# Fitting a minibinder to a Lachnospiraceae nucleotidyltransferase domain

A methionine sits amid the site on this target, a nucleotidyltransferase domain-containing protein from Lachnospiraceae, with arginines to either side. A 76-residue minibinder lays two helices across it. All structures and outcomes here are predictions from a structural model, unverified by experiment.

Target sequence: MKKGKTLDMMKLAKIKGEISMEEKDRRELDEIVQAITSVVEIEEIYLFGSFAYGTPTKDSDFDLYVVLVDGIERPLRAIQKMNMAIARMDIRSVDILADESERFHAKCTAMTLERTIYERGIKLYERNIQLSQSMA

Starting binder: SEEEEEEDKELEDEILELFSEVYDAFDKGQKRKFRRVMRRLQRAIKRIMKSTGVKESFKRNLRKQLRRARALMKLQ

Predicted structure:
Amino acid sequence: MKKGKTLDMMKLAKIKGEISMEEKDRRELDEIVQAITSVVEIEEIYLFGSFAYGTPTKDSDFDLYVVLVDGIERPLRAIQKMNMAIARMDIRSVDILADESERFHAKCTAMTLERTIYERGIKLYERNIQLSQSMA
Amino acid sequence: SEEEEEEDKELEDEILELFSEVYDAFDKGQKRKFRRVMRRLQRAIKRIMKSTGVKESFKRNLRKQLRRARALMKLQ
Repeated sequence: MKKGKTLDMMKLAKIKGEISMEEKDRRELDEIVQAITSVVEIEEIYLFGSFAYGTPTKDSDFDLYVVLVDGIERPLRAIQKMNMAIARMDIRSVDILADESERFHAKCTAMTLERTIYERGIKLYERNIQLSQSMA
Repeated sequence: SEEEEEEDKELEDEILELFSEVYDAFDKGQKRKFRRVMRRLQRAIKRIMKSTGVKESFKRNLRKQLRRARALMKLQ
């Protein structure tokens, strides 16, 4: 039995997004991730939209979904902070959505934008729980 | 000119501070302060859009953030 066929397809969807990205776009995304993680407490960041599962052009925006640590600050405040952190950067236009982790995962159980992002988006950042476990 | 560049930078800084004040007032439920600061923000953005020395990427970001902040007015 080829037990990885269905699982491999899900893994390939996430890997394909990462592989198809131009080096310039990847460097800009790295800079954006560093900037926004410096101003808010984040669990995960997903790239979605045309860069993740569409056909991006030179004028396409980066679409980011930021999964926030629960209980730190309201998502609207976090979004404002993140947008200000990147406001002066000379980069491709960025659209930022955000919600707390509990609400994000709850939305993933239904037919929502969040579920599509979870299933087909490219994860750009994850708070390193595995590093903490390996160092303990 | 150097004077225009410094005036633009001061206006940019003011706008970033006003965004912070708008969201802070909204979070605290300060409806009158929110509306007062929002009007100041809108006027400041109108002024900076007329400047030729400010990066277009910054103006584009400001337009987007103003639309998001304006949406909060409907929740008041």

Every mutation is made in the binder, and each step is built on and compared with the best design so far.

## Step 1. Tyr23 to Phe

Tyr23, on helix 1, rests against target Leu76 and Gln80. Does Phe give better affinity?

Result: No, predicted affinity is about equal, and Tyr stays. Phe keeps the Gln80 contact but loses Leu76, suggesting the hydroxyl adds little overall.

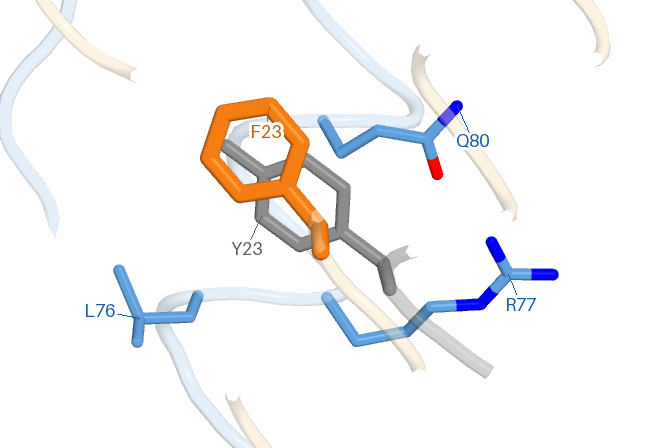
Tyr23 to Phe near target Leu76, Arg77 and Gln80, with the old side chain gray, the new orange and the target blue. Only one of the repeated predictions is pictured each time, with dashes for its possible hydrogen bonds; only those that persist from model to model count as bonds in the text.

## Step 2. Asn61 to Met

Asn61, on helix 3, grazes target Asn83 and Ala87. What does Met do to the strength of the complex?

Result: It weakens it in the model, so Asn stays. No reliable pose emerges; the longer side chain may lack room.

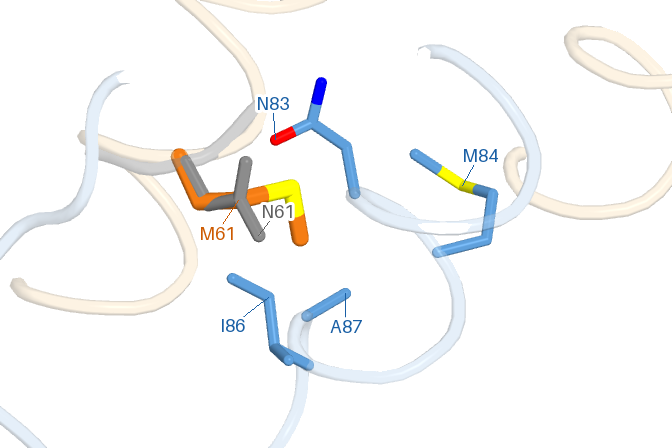
Asn61 to Met, overlaid on the earlier pose, near target Asn83 and Ala87.

## Step 3. Glu12 to Gln and Arg68 to Tyr

Glu12, on helix 1, forms a salt bridge with target Arg88. Arg68, on helix 3, hydrogen-bonds to the backbone of target Ile96. Do these mutations improve binding?

Result: No, predicted binding is worse, and both are dropped. The binder's placement becomes uncertain. Losing the charge pair could contribute, but neither mutation is tested alone.

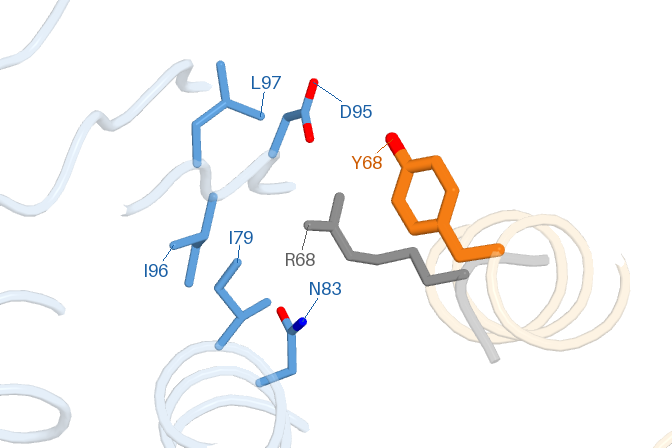
Arg68 to Tyr near target Asp95, Ile96 and Leu97.

## Step 4. Phe58 to Tyr

Phe58, on helix 3, lies against target Ala87 and Arg88. Is Tyr likely to make the binder stickier?

Result: No, it is predicted to be less sticky, so Phe stays. The model finds no dependable arrangement. An added hydroxyl may crowd this spot or lack a hydrogen-bond partner.

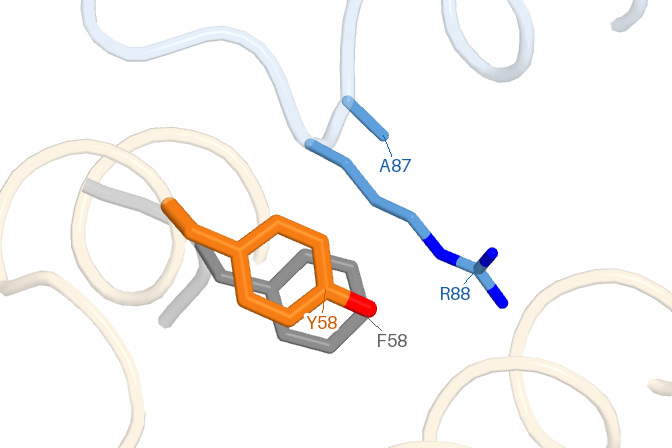
Phe58 to Tyr beside target Ala87 and Arg88.

## Step 5. Ser20 to Pro

Ser20, within helix 1, brushes target Gln80. Does Pro leave binding better or worse?

Result: Worse, by prediction, and Ser stays. The pose is unresolved. Proline cannot donate a backbone hydrogen bond and probably distorts the helix.

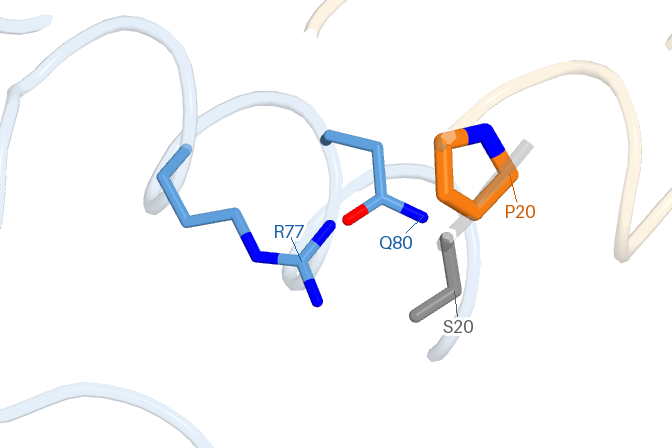
Ser20 to Pro near target Arg77 and Gln80.

## Step 6. Leu16 to His

Leu16, on helix 1, nestles against target Met84. Is His likely to harm binding?

Result: Yes, the predicted harm is large, so Leu stays. No convincing complex forms. A polar ring is probably a poor substitute for leucine against methionine's greasy side chain.

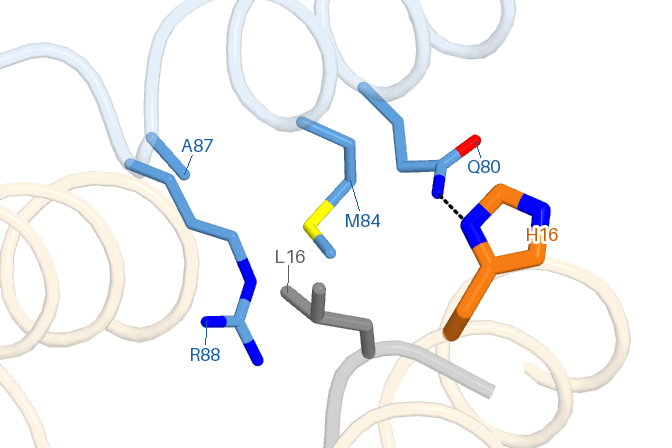
Leu16 to His near target Met84, Ala87 and Arg88.

## Step 7. Lys9 to Glu

Lys9, on helix 1, just reaches target Arg88. Does Glu give better affinity?

Result: No, computed affinity is about equal, and Lys stays. Glu also only skims Arg88, perhaps too peripherally for the opposite charge to matter.

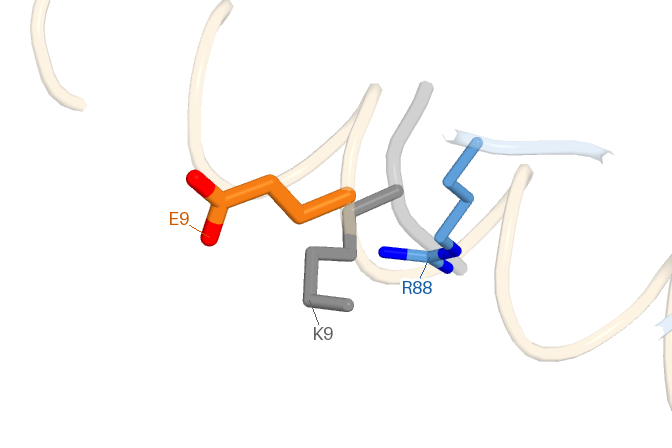
Lys9 to Glu near target Arg88.

## Step 8. Arg60 to Gln and Asn61 to Ile

Arg60, on helix 3, hydrogen-bonds to the backbone of target Ile91, while Asn61 lightly touches target Asn83 and Ala87. What do these mutations do to the complex?

Result: They greatly weaken it in the model and are discarded. No pose is trustworthy. As in step 2, a hydrophobic residue may be ill-suited to position 61, though losing Arg60 could also matter.

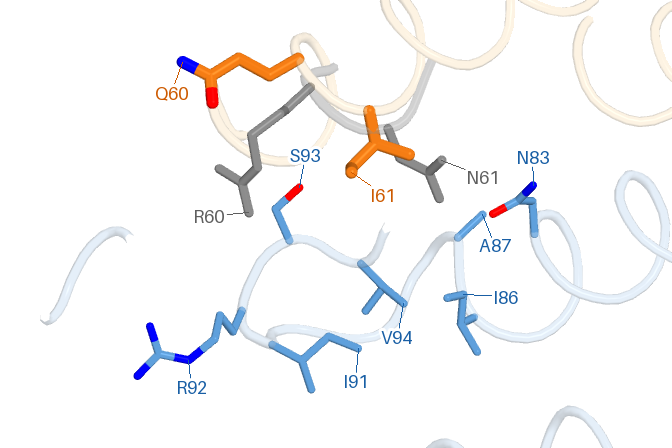
Arg60 to Gln and Asn61 to Ile, overlaid on the earlier pose, near target Asn83, Ala87 and Ile91.

## Step 9. Arg60 to Thr and Lys64 to Asp

Arg60 bonds to target Ile91. Lys64, a turn along helix 3, forms salt bridges with target Asp61 and Asp95 and a hydrogen bond with target Ser93. Do these mutations improve binding?

Result: No, predicted binding falls, and neither is kept. The docking is uncertain. Asp could repel the target's aspartates, and Thr may be too short to reach Ile91.

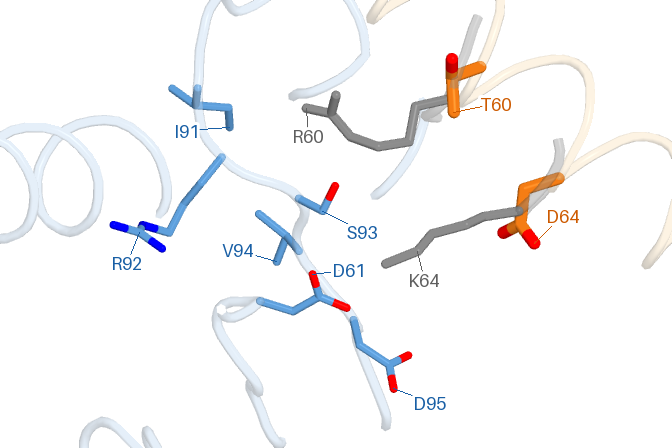
Arg60 to Thr and Lys64 to Asp near target Asp61, Ile91, Ser93 and Asp95.

## Step 10. Arg68 to Ile

Arg68 donates a hydrogen bond to the backbone of target Ile96. Is Ile likely to make the binder stickier?

Result: No, predicted binding is about unchanged, so Arg stays. Ile makes no lasting target contact. Binder Leu72 gains target Leu76, while binder Lys64 loses target Asp61. Arg68's bond appears dispensable.

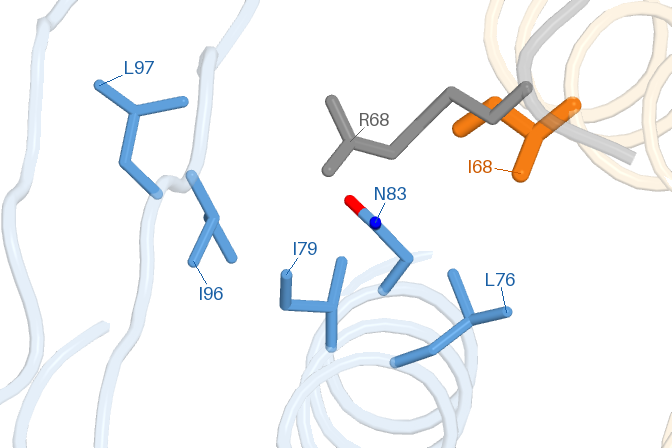
Arg68 to Ile near target Leu76, Ile79 and Ile96.

## Step 11. Asp24 to Ser and Phe26 to Glu

On helix 1, Asp24 forms a salt bridge with target Arg77, and Phe26 grazes target Leu76. Do these mutations leave binding better or worse?

Result: Worse in the model, and both are dropped. The binder has no settled position. Either the missing salt bridge or a charge beside leucine could be responsible.

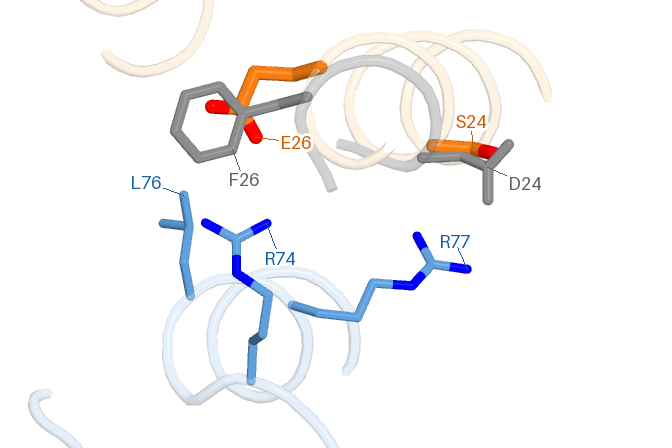
Asp24 to Ser and Phe26 to Glu near target Arg74, Leu76 and Arg77.

## Step 12. Leu16 to Pro and Phe26 to Arg

Leu16 contacts target Met84, and Phe26 skims target Leu76. Are these mutations likely to harm binding?

Result: Yes, severely by prediction, so neither is kept. No reliable pose remains. Pro may disrupt both the helix and the Met84 contact, while Arg adds positive charge near the target's arginines.

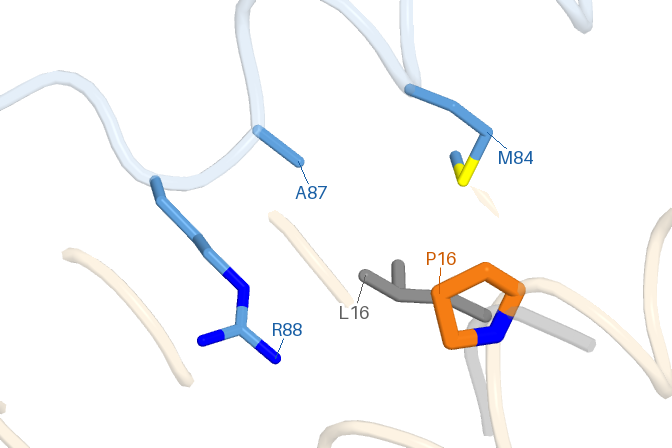
Leu16 to Pro, overlaid on the earlier pose, near target Met84, Ala87 and Arg88.

## Step 13. Leu16 to Asp and Phe19 to His

Leu16 and Phe19, a turn apart on helix 1, both press against target Met84. Do these mutations give better affinity?

Result: No, predicted affinity is far poorer, and both are discarded. The model cannot place the binder with confidence, plausibly because two hydrophobic partners of Met84 turn polar.

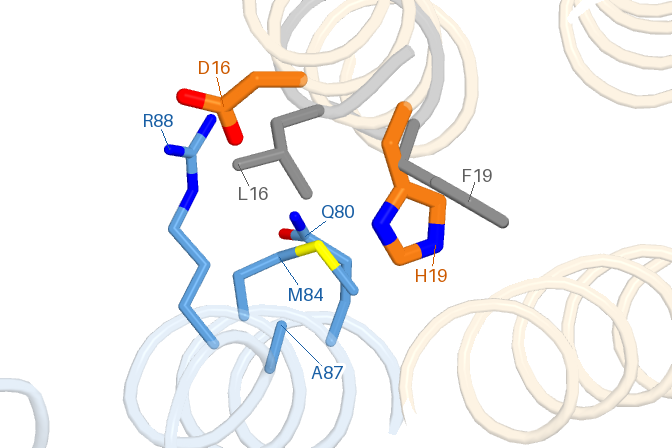
Leu16 to Asp and Phe19 to His, overlaid on the earlier pose, near target Gln80 and Met84.

## Step 14. Asp27 to Ile and Arg68 to Glu

Asp27, on helix 1, forms salt bridges with target Arg74 and Arg77. Arg68 bonds to the backbone of target Ile96. What do these mutations do to the complex?

Result: They greatly strengthen it in the model, and both carry forward into the new best design so far. Ile27 lies against target Arg74, Leu76 and Arg77, while Glu68 sits near the like charge of target Asp95. Binder Asn61 gains a hydrogen bond to the backbone of target Ala87, and binder Lys64 loses target Asp61 and Ser93.

Arginine has a hydrocarbon stem, so covering those stems may be worth more here than pairing with their charges. That points to Ile27, but neither mutation is isolated.

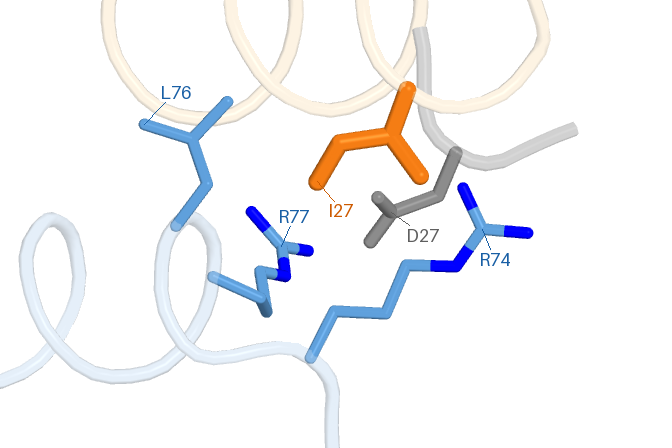
Asp27 to Ile beside target Arg74, Leu76 and Arg77.

## Step 15. Leu16 to Thr and Lys55 to Leu

Leu16 rests against target Met84, while Lys55, in a loop, has no persistent target contact. Do these mutations improve binding?

Result: No, predicted binding is far worse, and both are dropped. The pose is again uncertain. Smaller, more polar Thr probably covers Met84 poorly, though the loop mutation may contribute.

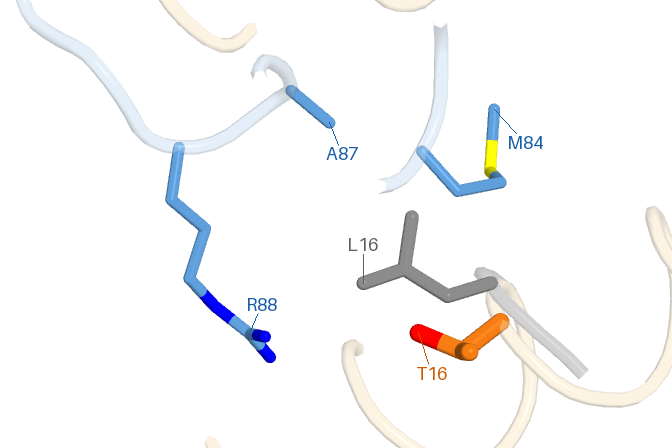
Leu16 to Thr, overlaid on the earlier pose, near target Met84, Ala87 and Arg88.

## Step 16. Gln65 to Tyr

Gln65, on helix 3, touches and hydrogen-bonds to target Asn83. Is Tyr likely to make the binder stickier?

Result: Yes, it is predicted to be much stickier, and Tyr is kept. It hydrogen-bonds to the backbone of target Asn83 and spreads across Asn83, Met84 and Ala87. The ring probably buries more of the target helix while retaining a polar anchor.

Binder Lys55, Arg60 and Leu72 gain contacts with target Asp90, Ser93 and Leu76, respectively. Binder Ile27 loses target Leu76, and binder Glu68 no longer sits close to target Asp95.

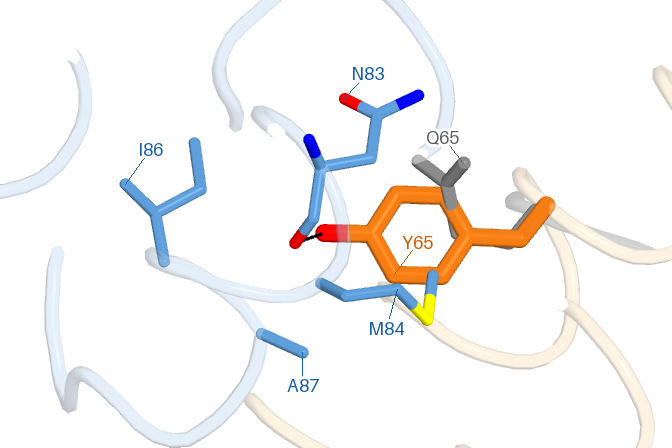
Gln65 to Tyr beside target Asn83, Met84 and Ala87.

## What this target wants from a binder

The best design overall carries Asp27 to Ile, Gln65 to Tyr and Arg68 to Glu. It is predicted to bind far better than the start, with a confidently modelled interface.

Final binder: SEEEEEEDKELEDEILELFSEVYDAFIKGQKRKFRRVMRRLQRAIKRIMKSTGVKESFKRNLRKYLREARALMKLQ

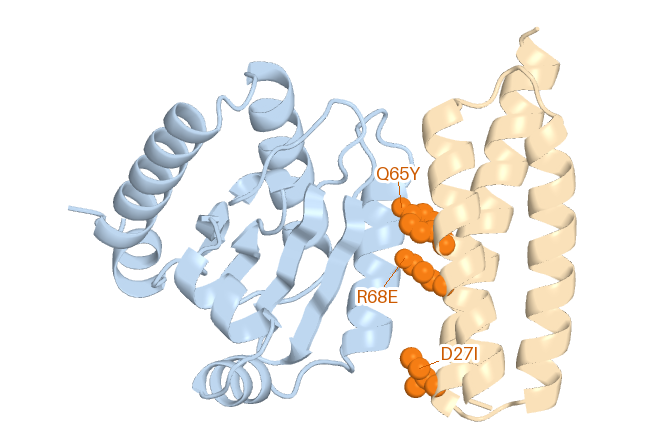
The final complex, with the target pale blue, the binder pale orange and the mutated side chains as orange spheres.

The predictions favor hydrophobic cover for target Met84, supplied by binder Leu16, Phe19 and Tyr65. Nearby, binder Phe58 suits target Ala87 and Arg88. Toward target Leu76 and Arg77, the favored design offers aromatic rings at binder positions 23 and 26 and Ile at 27.

Polar contacts surround this core. Binder Glu12 and Asp13 pair with target Arg88, binder Asp24 with target Arg77, and binder Lys64 with target Asp95. Binder Arg60 and Asn61 hydrogen-bond to the target backbone. Their individual worth is uncertain, since only Asn61 is mutated alone. Binder positions 9 and 68 appear more forgiving.

The predictions argue against polar replacements for binder Leu16, proline within helix 1, Tyr at position 58 and bulky hydrophobic residues at position 61.